Reshaping a minibinder for a DUF2197 protein

The target is a DUF2197 domain-containing protein from the Terrabacteria group.

Target sequence: MKIKCVVCGREDFDKDTIGLNKKLLSKNITEFYCLDCLASYLDCTVEDLQDKIEEFKEEGCILFR

Starting minibinder: NPASNTAEVRDDAGRLLELYFFRRSRRLLVHIREEGATVPKAVIVRAEDLERGNVEKAKLRRAPVSADEKRSAVAAALALLRRLQ

Co-folded model of the target and the binder:
């Protein structure tokens, strides 16, 4: 299934980006943000989001397996 | 690790607050989950604004946030920030 960014229409989502949307927005989310648009929405940086992905993986979060 | 940059807190109204500190941008994200809600509201605030008490610049996402909700989120965010220092 192809996921499109709700803001910019980008389609190149990986598993980690999908997991981050679920963790930082809503587990049941159906309208996804790419990393660039998610960073803008959260007023942070893409690098912050990449750090968070690694932190969640280290904590064993199932969304990032 | 006691220096974790995430936290969960229940406030005095029973709301679950889920907190995330973004190290590079020094932003704090607070999810506000109420019983029965499927999508949390969000408060995003700069660490510098918390330290200076300039919380009128906090960004609100996903729905209107009441003054009490904002007060609670800001208090929780400041507590996390102080713990990380």
């Amino acid at each position: 299934m192809k996921i499109k960014c709700v803001v910019c229409g980008r389609e190149d989502f990986d598993k980690d980006t999908i997991g981050l949307n679920k963790k930082l927005l809503s587990k049941n989310i159906t309208e996804f943000y790419c990393l660039d648009c998610l960073a803008s929405y959260l007023d942070c940086t893409v690098e912050d989001l990449q750090d968070k992905i690694e932190e969640f993986k280290e904590e064993g979060c199932i969304l990032f397996r | 690790n006691p220096a974790s940059n995430t936290a969960e807190v229940r406030d005095d109204a029973g709301r679950l607050l889920e907190l995330y500190f973004f190290r590079r941008s020094r932003r704090l994200l607070v999810h506000i989950r109420e019983e029965g809600a499927t999508v949390p509201k969000a408060v995003i605030v700069r660490a510098e604004d918390l330290e200076r008490g300039n919380v009128e610049k906090a960004k609100l996402r996903r729905a209107p946030v009441s003054a009490d909700e904002k007060r609670s989120a800001v208090a929780a965010a400041l507590a996390l920030l102080r713990r990380l220092q």

All structures and binding effects described here are computed predictions, not laboratory measurements.

The first design changes binder Arg61 to Leu in strand 5, where the arginine rests against target Tyr41 and hydrogen bonds to its backbone. This variant's predicted binding is stronger, so it becomes the parent sequence, the one on which new mutations are made and judged. Leucine stays against the tyrosine, although the hydrogen bond goes, as does binder Lys59's salt bridge to target Asp43. A nonpolar side chain probably suits the aromatic ring better.

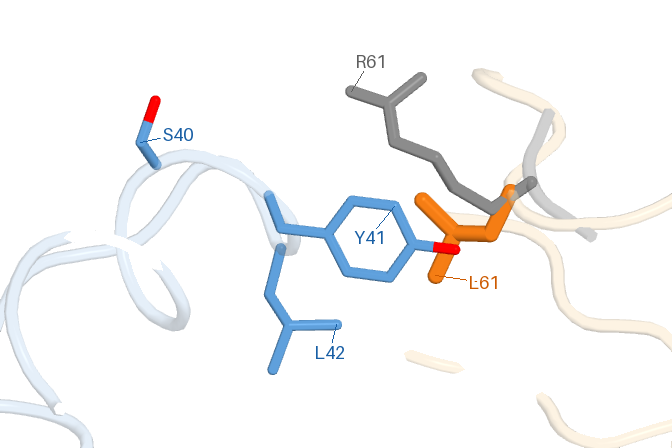
Arg61 to Leu near target Tyr41 and Leu42, with the old side chain gray, the new one orange and target residues blue. Each close-up shows one of several predicted models, with close polar atoms joined by dashes; the text counts only contacts that most of the models share.

Binder Ser25, a loop residue that touches target Cys44 and hydrogen bonds to Asp48 through both backbone and side chain, becomes Trp. Carrying this mutation, the binder is predicted to interact far more weakly than the parent sequence. No reliable bound structure emerges, but the bulky ring probably cannot fit where the small hydroxyl sits.

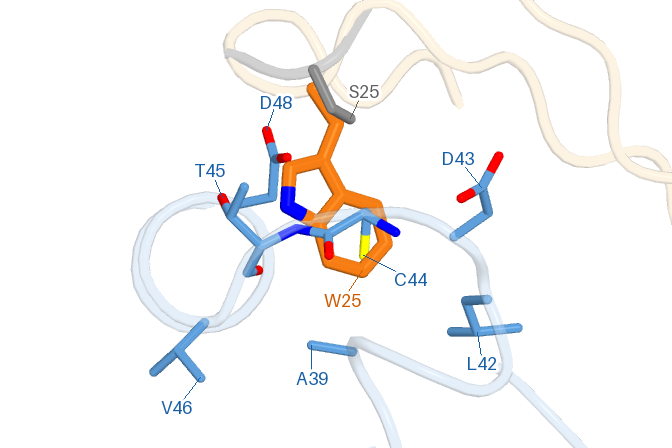
Ser25 to Trp, overlaid on the parent's pose, near target Cys44 and Asp48.

The next design pairs Phe22 to Trp with Arg24 to Met. In binder strand 2, Phe22 lies among target Leu24, Leu42, Cys44, Asp48 and Lys52, while the loop arginine meets target Glu47 and Asp48 and forms a salt bridge with Asp51. According to the model, the pair likely diminishes binding greatly. The binder cannot be placed with confidence, so crowding and the lost charge are both possible causes.

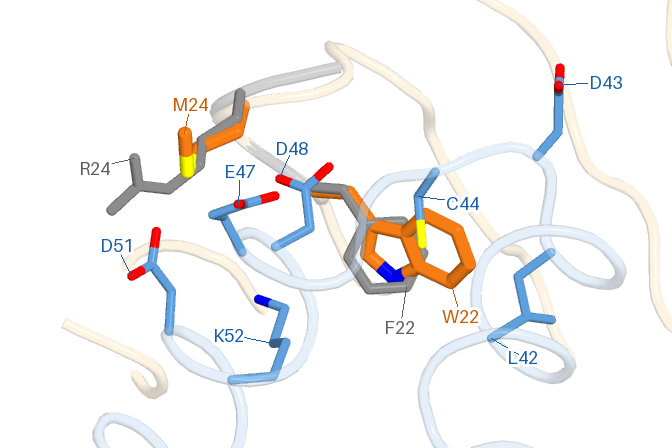
Phe22 to Trp and Arg24 to Met, overlaid on the parent's pose, near target Asp48, Asp51 and Lys52.

In strand 3, binder His31 touches target Leu24 and Leu25 and hydrogen bonds to the Leu24 backbone. Should it become Ile, recognition of the target is expected to deteriorate sharply. Isoleucine only grazes Leu24, and binder Phe22 loses touch with that leucine too. The cost may lie in this disturbed packing as well as the missing bond.

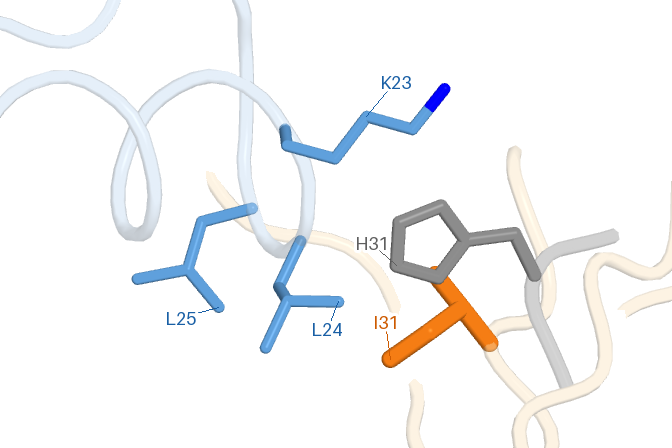
His31 to Ile beside target Lys23, Leu24 and Leu25.

Ile44 to Thr and Leu61 to Asn alter binder strands 4 and 5, which cover target Leu42 and Tyr41, respectively. This variant's computed binding is far weaker than the parent's. Asparagine still reaches Tyr41, but threonine hardly meets Leu42. Polar groups probably serve this hydrophobic patch poorly, though neither mutation is tested alone.

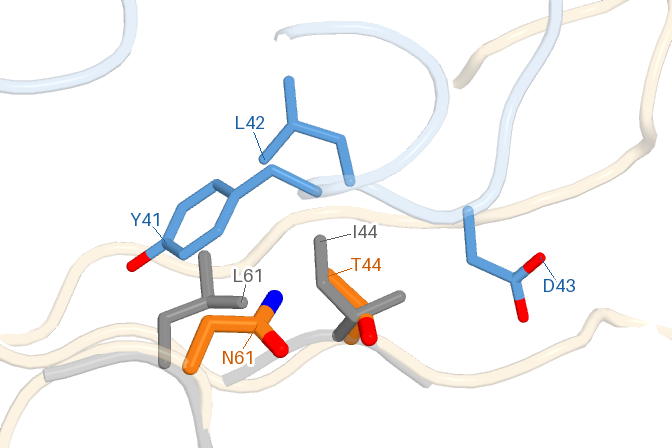
Ile44 to Thr and Leu61 to Asn near target Tyr41 and Leu42.

Another design combines Ser25 to His, at the binder's hydrogen bonds to target Asp48, with Ile44 to Phe, over target Leu42. With both, the binder forms a much weaker predicted interaction. There is no trustworthy pose to inspect, and either larger side chain could be obstructing the fit.

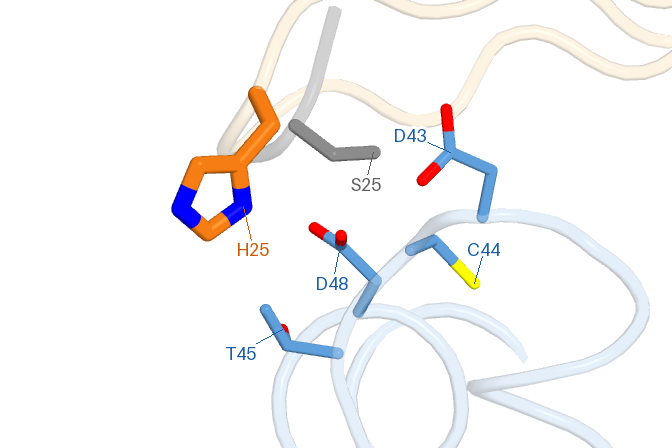
Ser25 to His near target Cys44 and Asp48.

Next come Arg24 to Asn, at the binder's salt bridge to target Asp51, and Leu29 to Ile, where strand 3 meets target Leu24 and Leu42. The model suggests a large loss of binding. Asparagine hydrogen bonds to target Asp48 and Asp51 but offers no charge, and isoleucine keeps only the Leu42 contact. Either loss could matter.

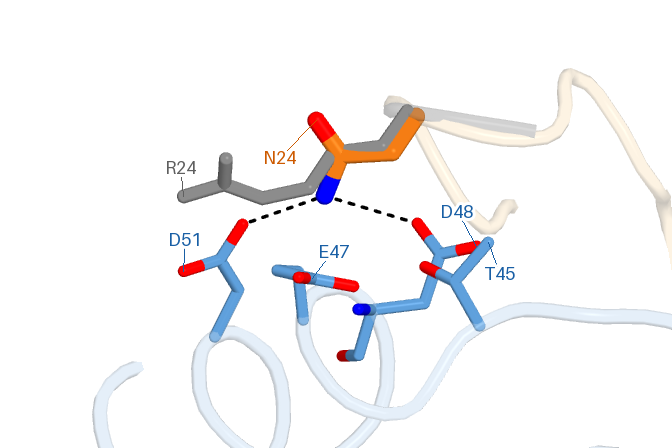
Arg24 to Asn beside target Glu47, Asp48 and Asp51.

Phe22 to Trp returns, now with Arg24 to Ala, changing the binder's ring between target Leu24 and Lys52 and its charge beside target Asp51. With these mutations, predicted recognition falls steeply. No dependable pose is found. Alanine and methionine fare alike, which could reflect the shared tryptophan, the missing arginine or both.

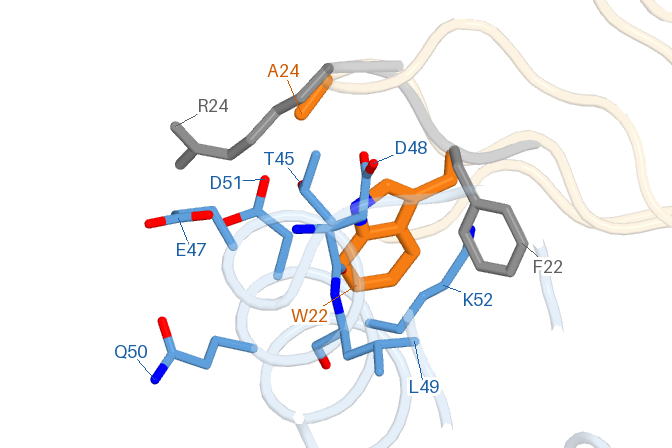
Phe22 to Trp and Arg24 to Ala, overlaid on the parent's pose, near target Asp48, Asp51 and Lys52.

Tyr20 to Phe is paired with Arg62 to Gly. The tyrosine, in binder strand 2, lies against target Lys23, Leu24 and Phe56, and the loop arginine touches target Leu25 and bonds to its backbone. This variant's modelled binding is stronger, and it becomes the parent sequence. Phenylalanine keeps the same neighbors, suggesting the hydroxyl is dispensable, while glycine just brushes target Tyr41. Binder Glu18 gains a salt bridge to Lys23, and binder Arg33 bonds to the Lys23 and Leu25 backbones. These new contacts may help, but neither mutation can claim the credit alone.

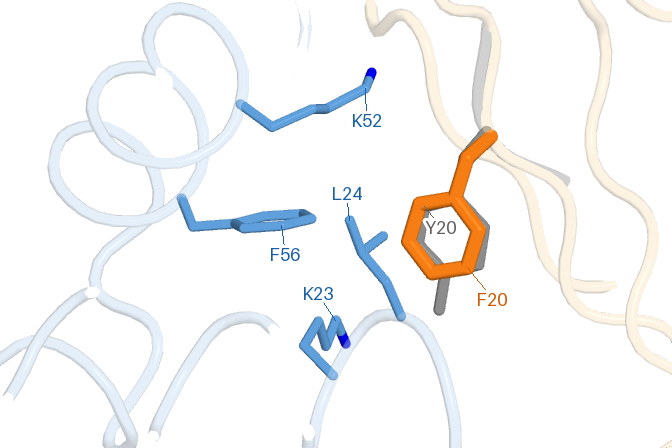
Tyr20 to Phe among target Lys23, Leu24, Lys52 and Phe56.

Now Phe22 to Trp is made by itself, replacing the binder ring that contacts target Leu24, Cys44, Asp48 and Lys52. Carrying it, the binder is predicted to interact far more weakly. It adopts a different pose, with tryptophan retaining only Leu24 and Lys52. The site appears too tight for the larger ring, consistent with both earlier pairings.

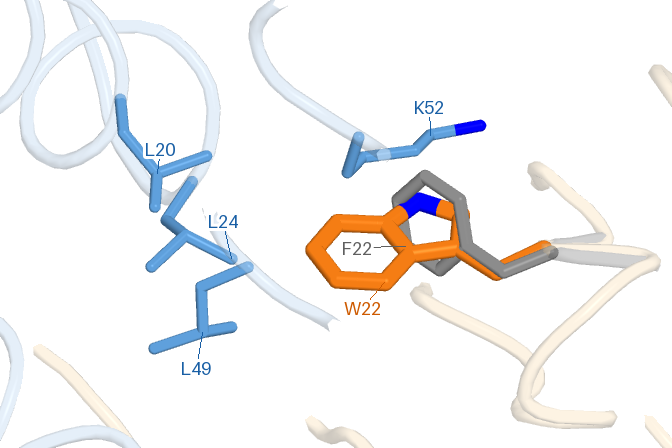
Phe22 to Trp, with the parent overlaid on the new pose, near target Leu24, Leu49 and Lys52.

Ser4 to Pro and Lys59 to Ser change a binder loop residue that hydrogen bonds to target Glu59 and a strand 5 residue that bonds to the backbone of target Tyr41. By the model's account, they likely diminish binding. Neither new residue keeps a stable contact, plausibly because proline has no hydrogen bond donor and serine lacks lysine's reach.

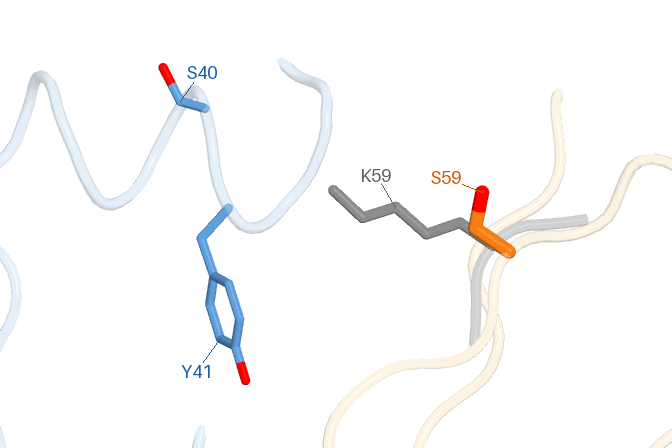
Lys59 to Ser near target Ser40 and Tyr41.

Binder Arg27, in strand 3, holds target Asp43 through a salt bridge and a bond to its backbone. Should it become Phe, recognition is expected to worsen. The ring settles against target Cys44 instead, and binder Arg23 and Arg24 lose their backbone bonds to target Asp48. The arginine may therefore both match a charge and steady the adjoining loop.

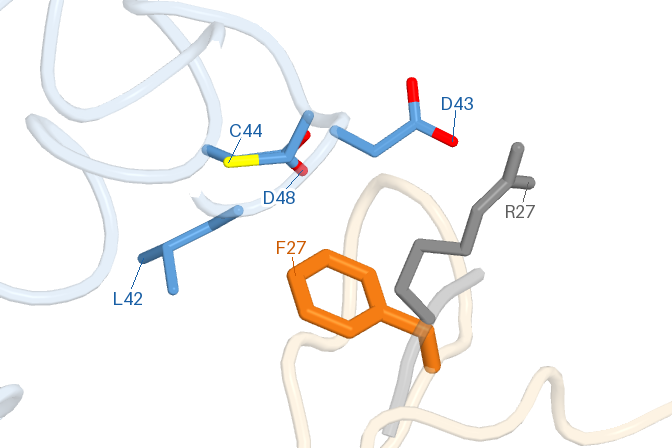
Arg27 to Phe near target Asp43, Cys44 and Asp48.

Arg33 to Glu and Lys59 to Ile both replace binder side chains that bond to the target's backbone, the loop arginine at Lys23 and Leu25 and the lysine at Tyr41. Predicted binding is on par with that of the parent sequence, which is kept. Glutamate finds no lasting partner, but isoleucine leans on target Asp43 and binder Leu29 regains target Leu24, perhaps offsetting the losses.

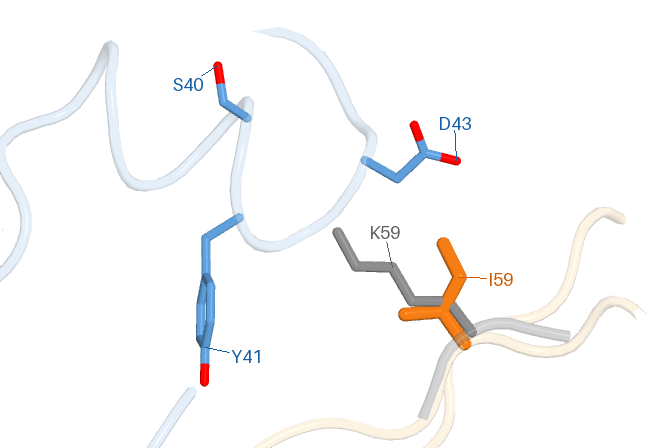
Lys59 to Ile near target Tyr41 and Asp43.

Glu18 to Gln, at binder strand 2's salt bridge to target Lys23, accompanies Ser25 to His, beside target Cys44 and Asp48. With this pair, the computed interaction is far weaker. The salt bridge disappears, and although histidine still bonds to Asp48, binder Phe22 loses both Cys44 and Asp48. That fits a need for a small residue at position 25, without isolating it.

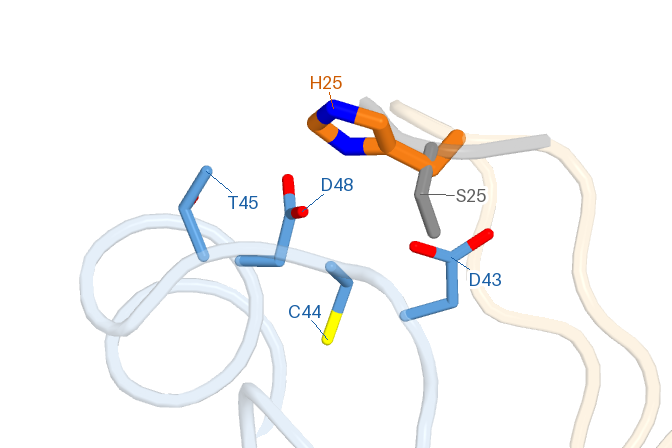
Ser25 to His beside target Cys44, Thr45 and Asp48.

Asn5 to Asp changes a binder loop residue that hydrogen bonds to target Glu55, and Leu61 to Gly changes the one covering target Tyr41. The model indicates that together they likely reduce binding. Aspartate forms a salt bridge with target Lys52 but sits near the negative Glu55, while glycine scarcely reaches Tyr41. Repulsion and lost packing may both contribute.

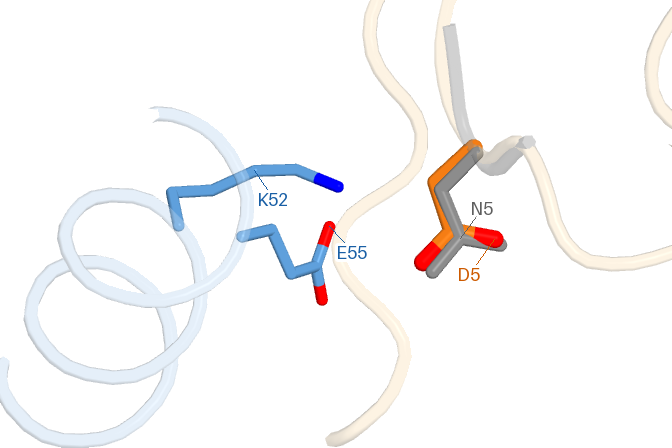
Asn5 to Asp near target Lys52 and Glu55.

His31 to Val revisits the binder position against target Leu24 and Leu25, alongside Val65 to Ala at a loop position with no persistent target contact. With both made, recognition is predicted to improve, and this becomes the parent sequence. Valine only skims the leucines, but binder Phe22, Leu29 and Thr38 gain contacts with target Leu49, Leu24 and Thr30, respectively. The contacts at position 31 do not explain the contrast with isoleucine. Valine's smaller size, Ala65 or the changed parent could be responsible.

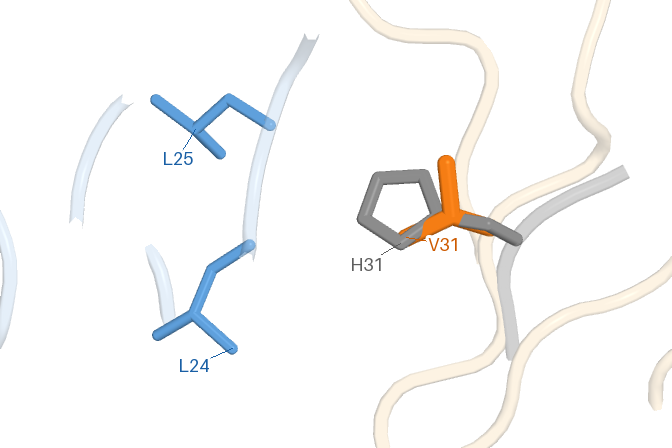
His31 to Val beside target Leu24 and Leu25.

Thr6 to His is combined with Ile44 to Trp. The threonine, in binder strand 1, lightly touches target Lys52, Phe56 and Glu59, and the isoleucine covers target Leu42. This variant's predicted binding is weaker. Histidine engages Phe56 and Glu59, and tryptophan spans target Leu42 and Asp43, yet binder Phe22, Arg23 and Arg27 all give up contacts. Added bulk may be unsettling the center of the interface.

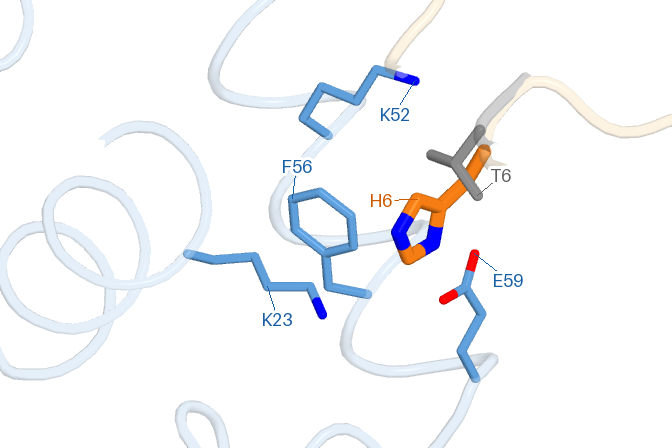
Thr6 to His near target Lys52, Phe56 and Glu59.

Binder Leu61, resting on target Tyr41, becomes Val. The modelled interaction roughly matches that of the parent sequence, so leucine stays. Valine also meets the tyrosine, suggesting that a shorter hydrophobic side chain is enough.

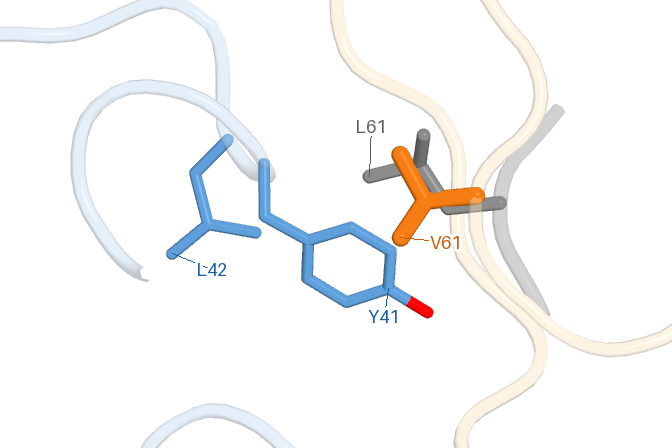
Leu61 to Val beside target Tyr41 and Leu42.

Ala37 to Ser alters a binder loop residue whose backbone hydrogen bonds to target Ser26. From what the model says, this likely has no real effect, and alanine is retained. The bond persists, as one might expect when the side chain takes no part in it.

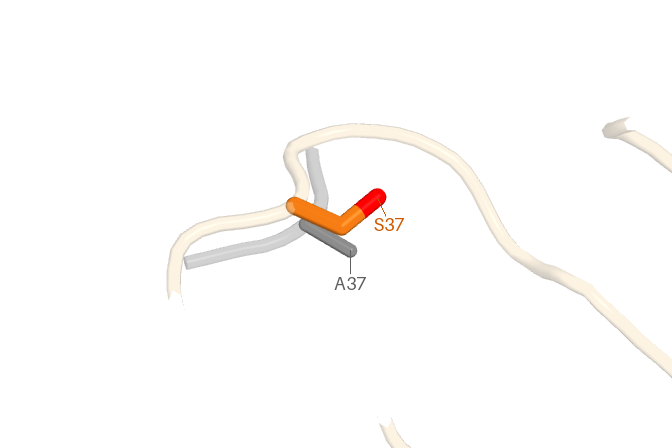
Ala37 to Ser, with no target residue near enough to be drawn.

The best design overall carries Tyr20 to Phe, His31 to Val, Arg61 to Leu, Arg62 to Gly and Val65 to Ala. It is predicted to bind far better than the start, with a confidently modelled interface.

Final sequence: NPASNTAEVRDDAGRLLELFFFRRSRRLLVVIREEGATVPKAVIVRAEDLERGNVEKAKLLGAPASADEKRSAVAAALALLRRLQ

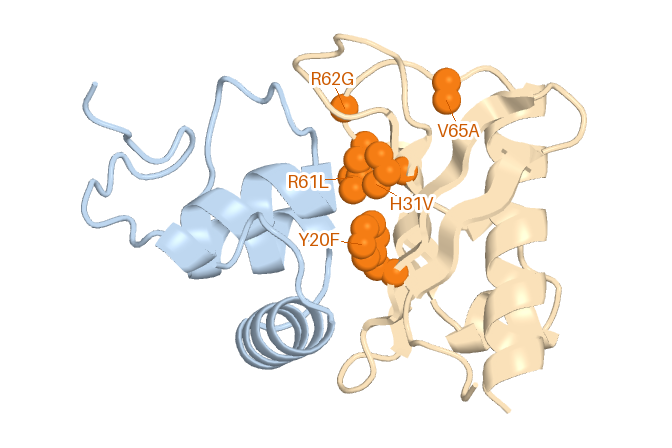
The final complex, with the target pale blue, the binder pale orange and side chains that differ from the start as orange spheres.

For this target, the predictions favor a closely fitted hydrophobic face. On the binder, that means Phe22 at the center, Phe20 against target Leu24 and Phe56, Leu29 and Ile44 over target Leu42, and leucine or valine at position 61 against target Tyr41. Beside this face, they favor a small hydrogen bonding Ser25 at target Asp48, with binder Arg24 and Arg27 supplying positive charge to target Asp51 and Asp43. Binder positions 33, 37 and 59 tolerate some change, while position 31 seems sensitive to size or context.

The predictions argue most directly against tryptophan at binder positions 22 or 25 and phenylalanine at 27. Paired mutations also caution against histidine at 25, losing the charge at 24, an acid near target Glu55, polar or bulky aromatic residues at 44, and asparagine or glycine at 61.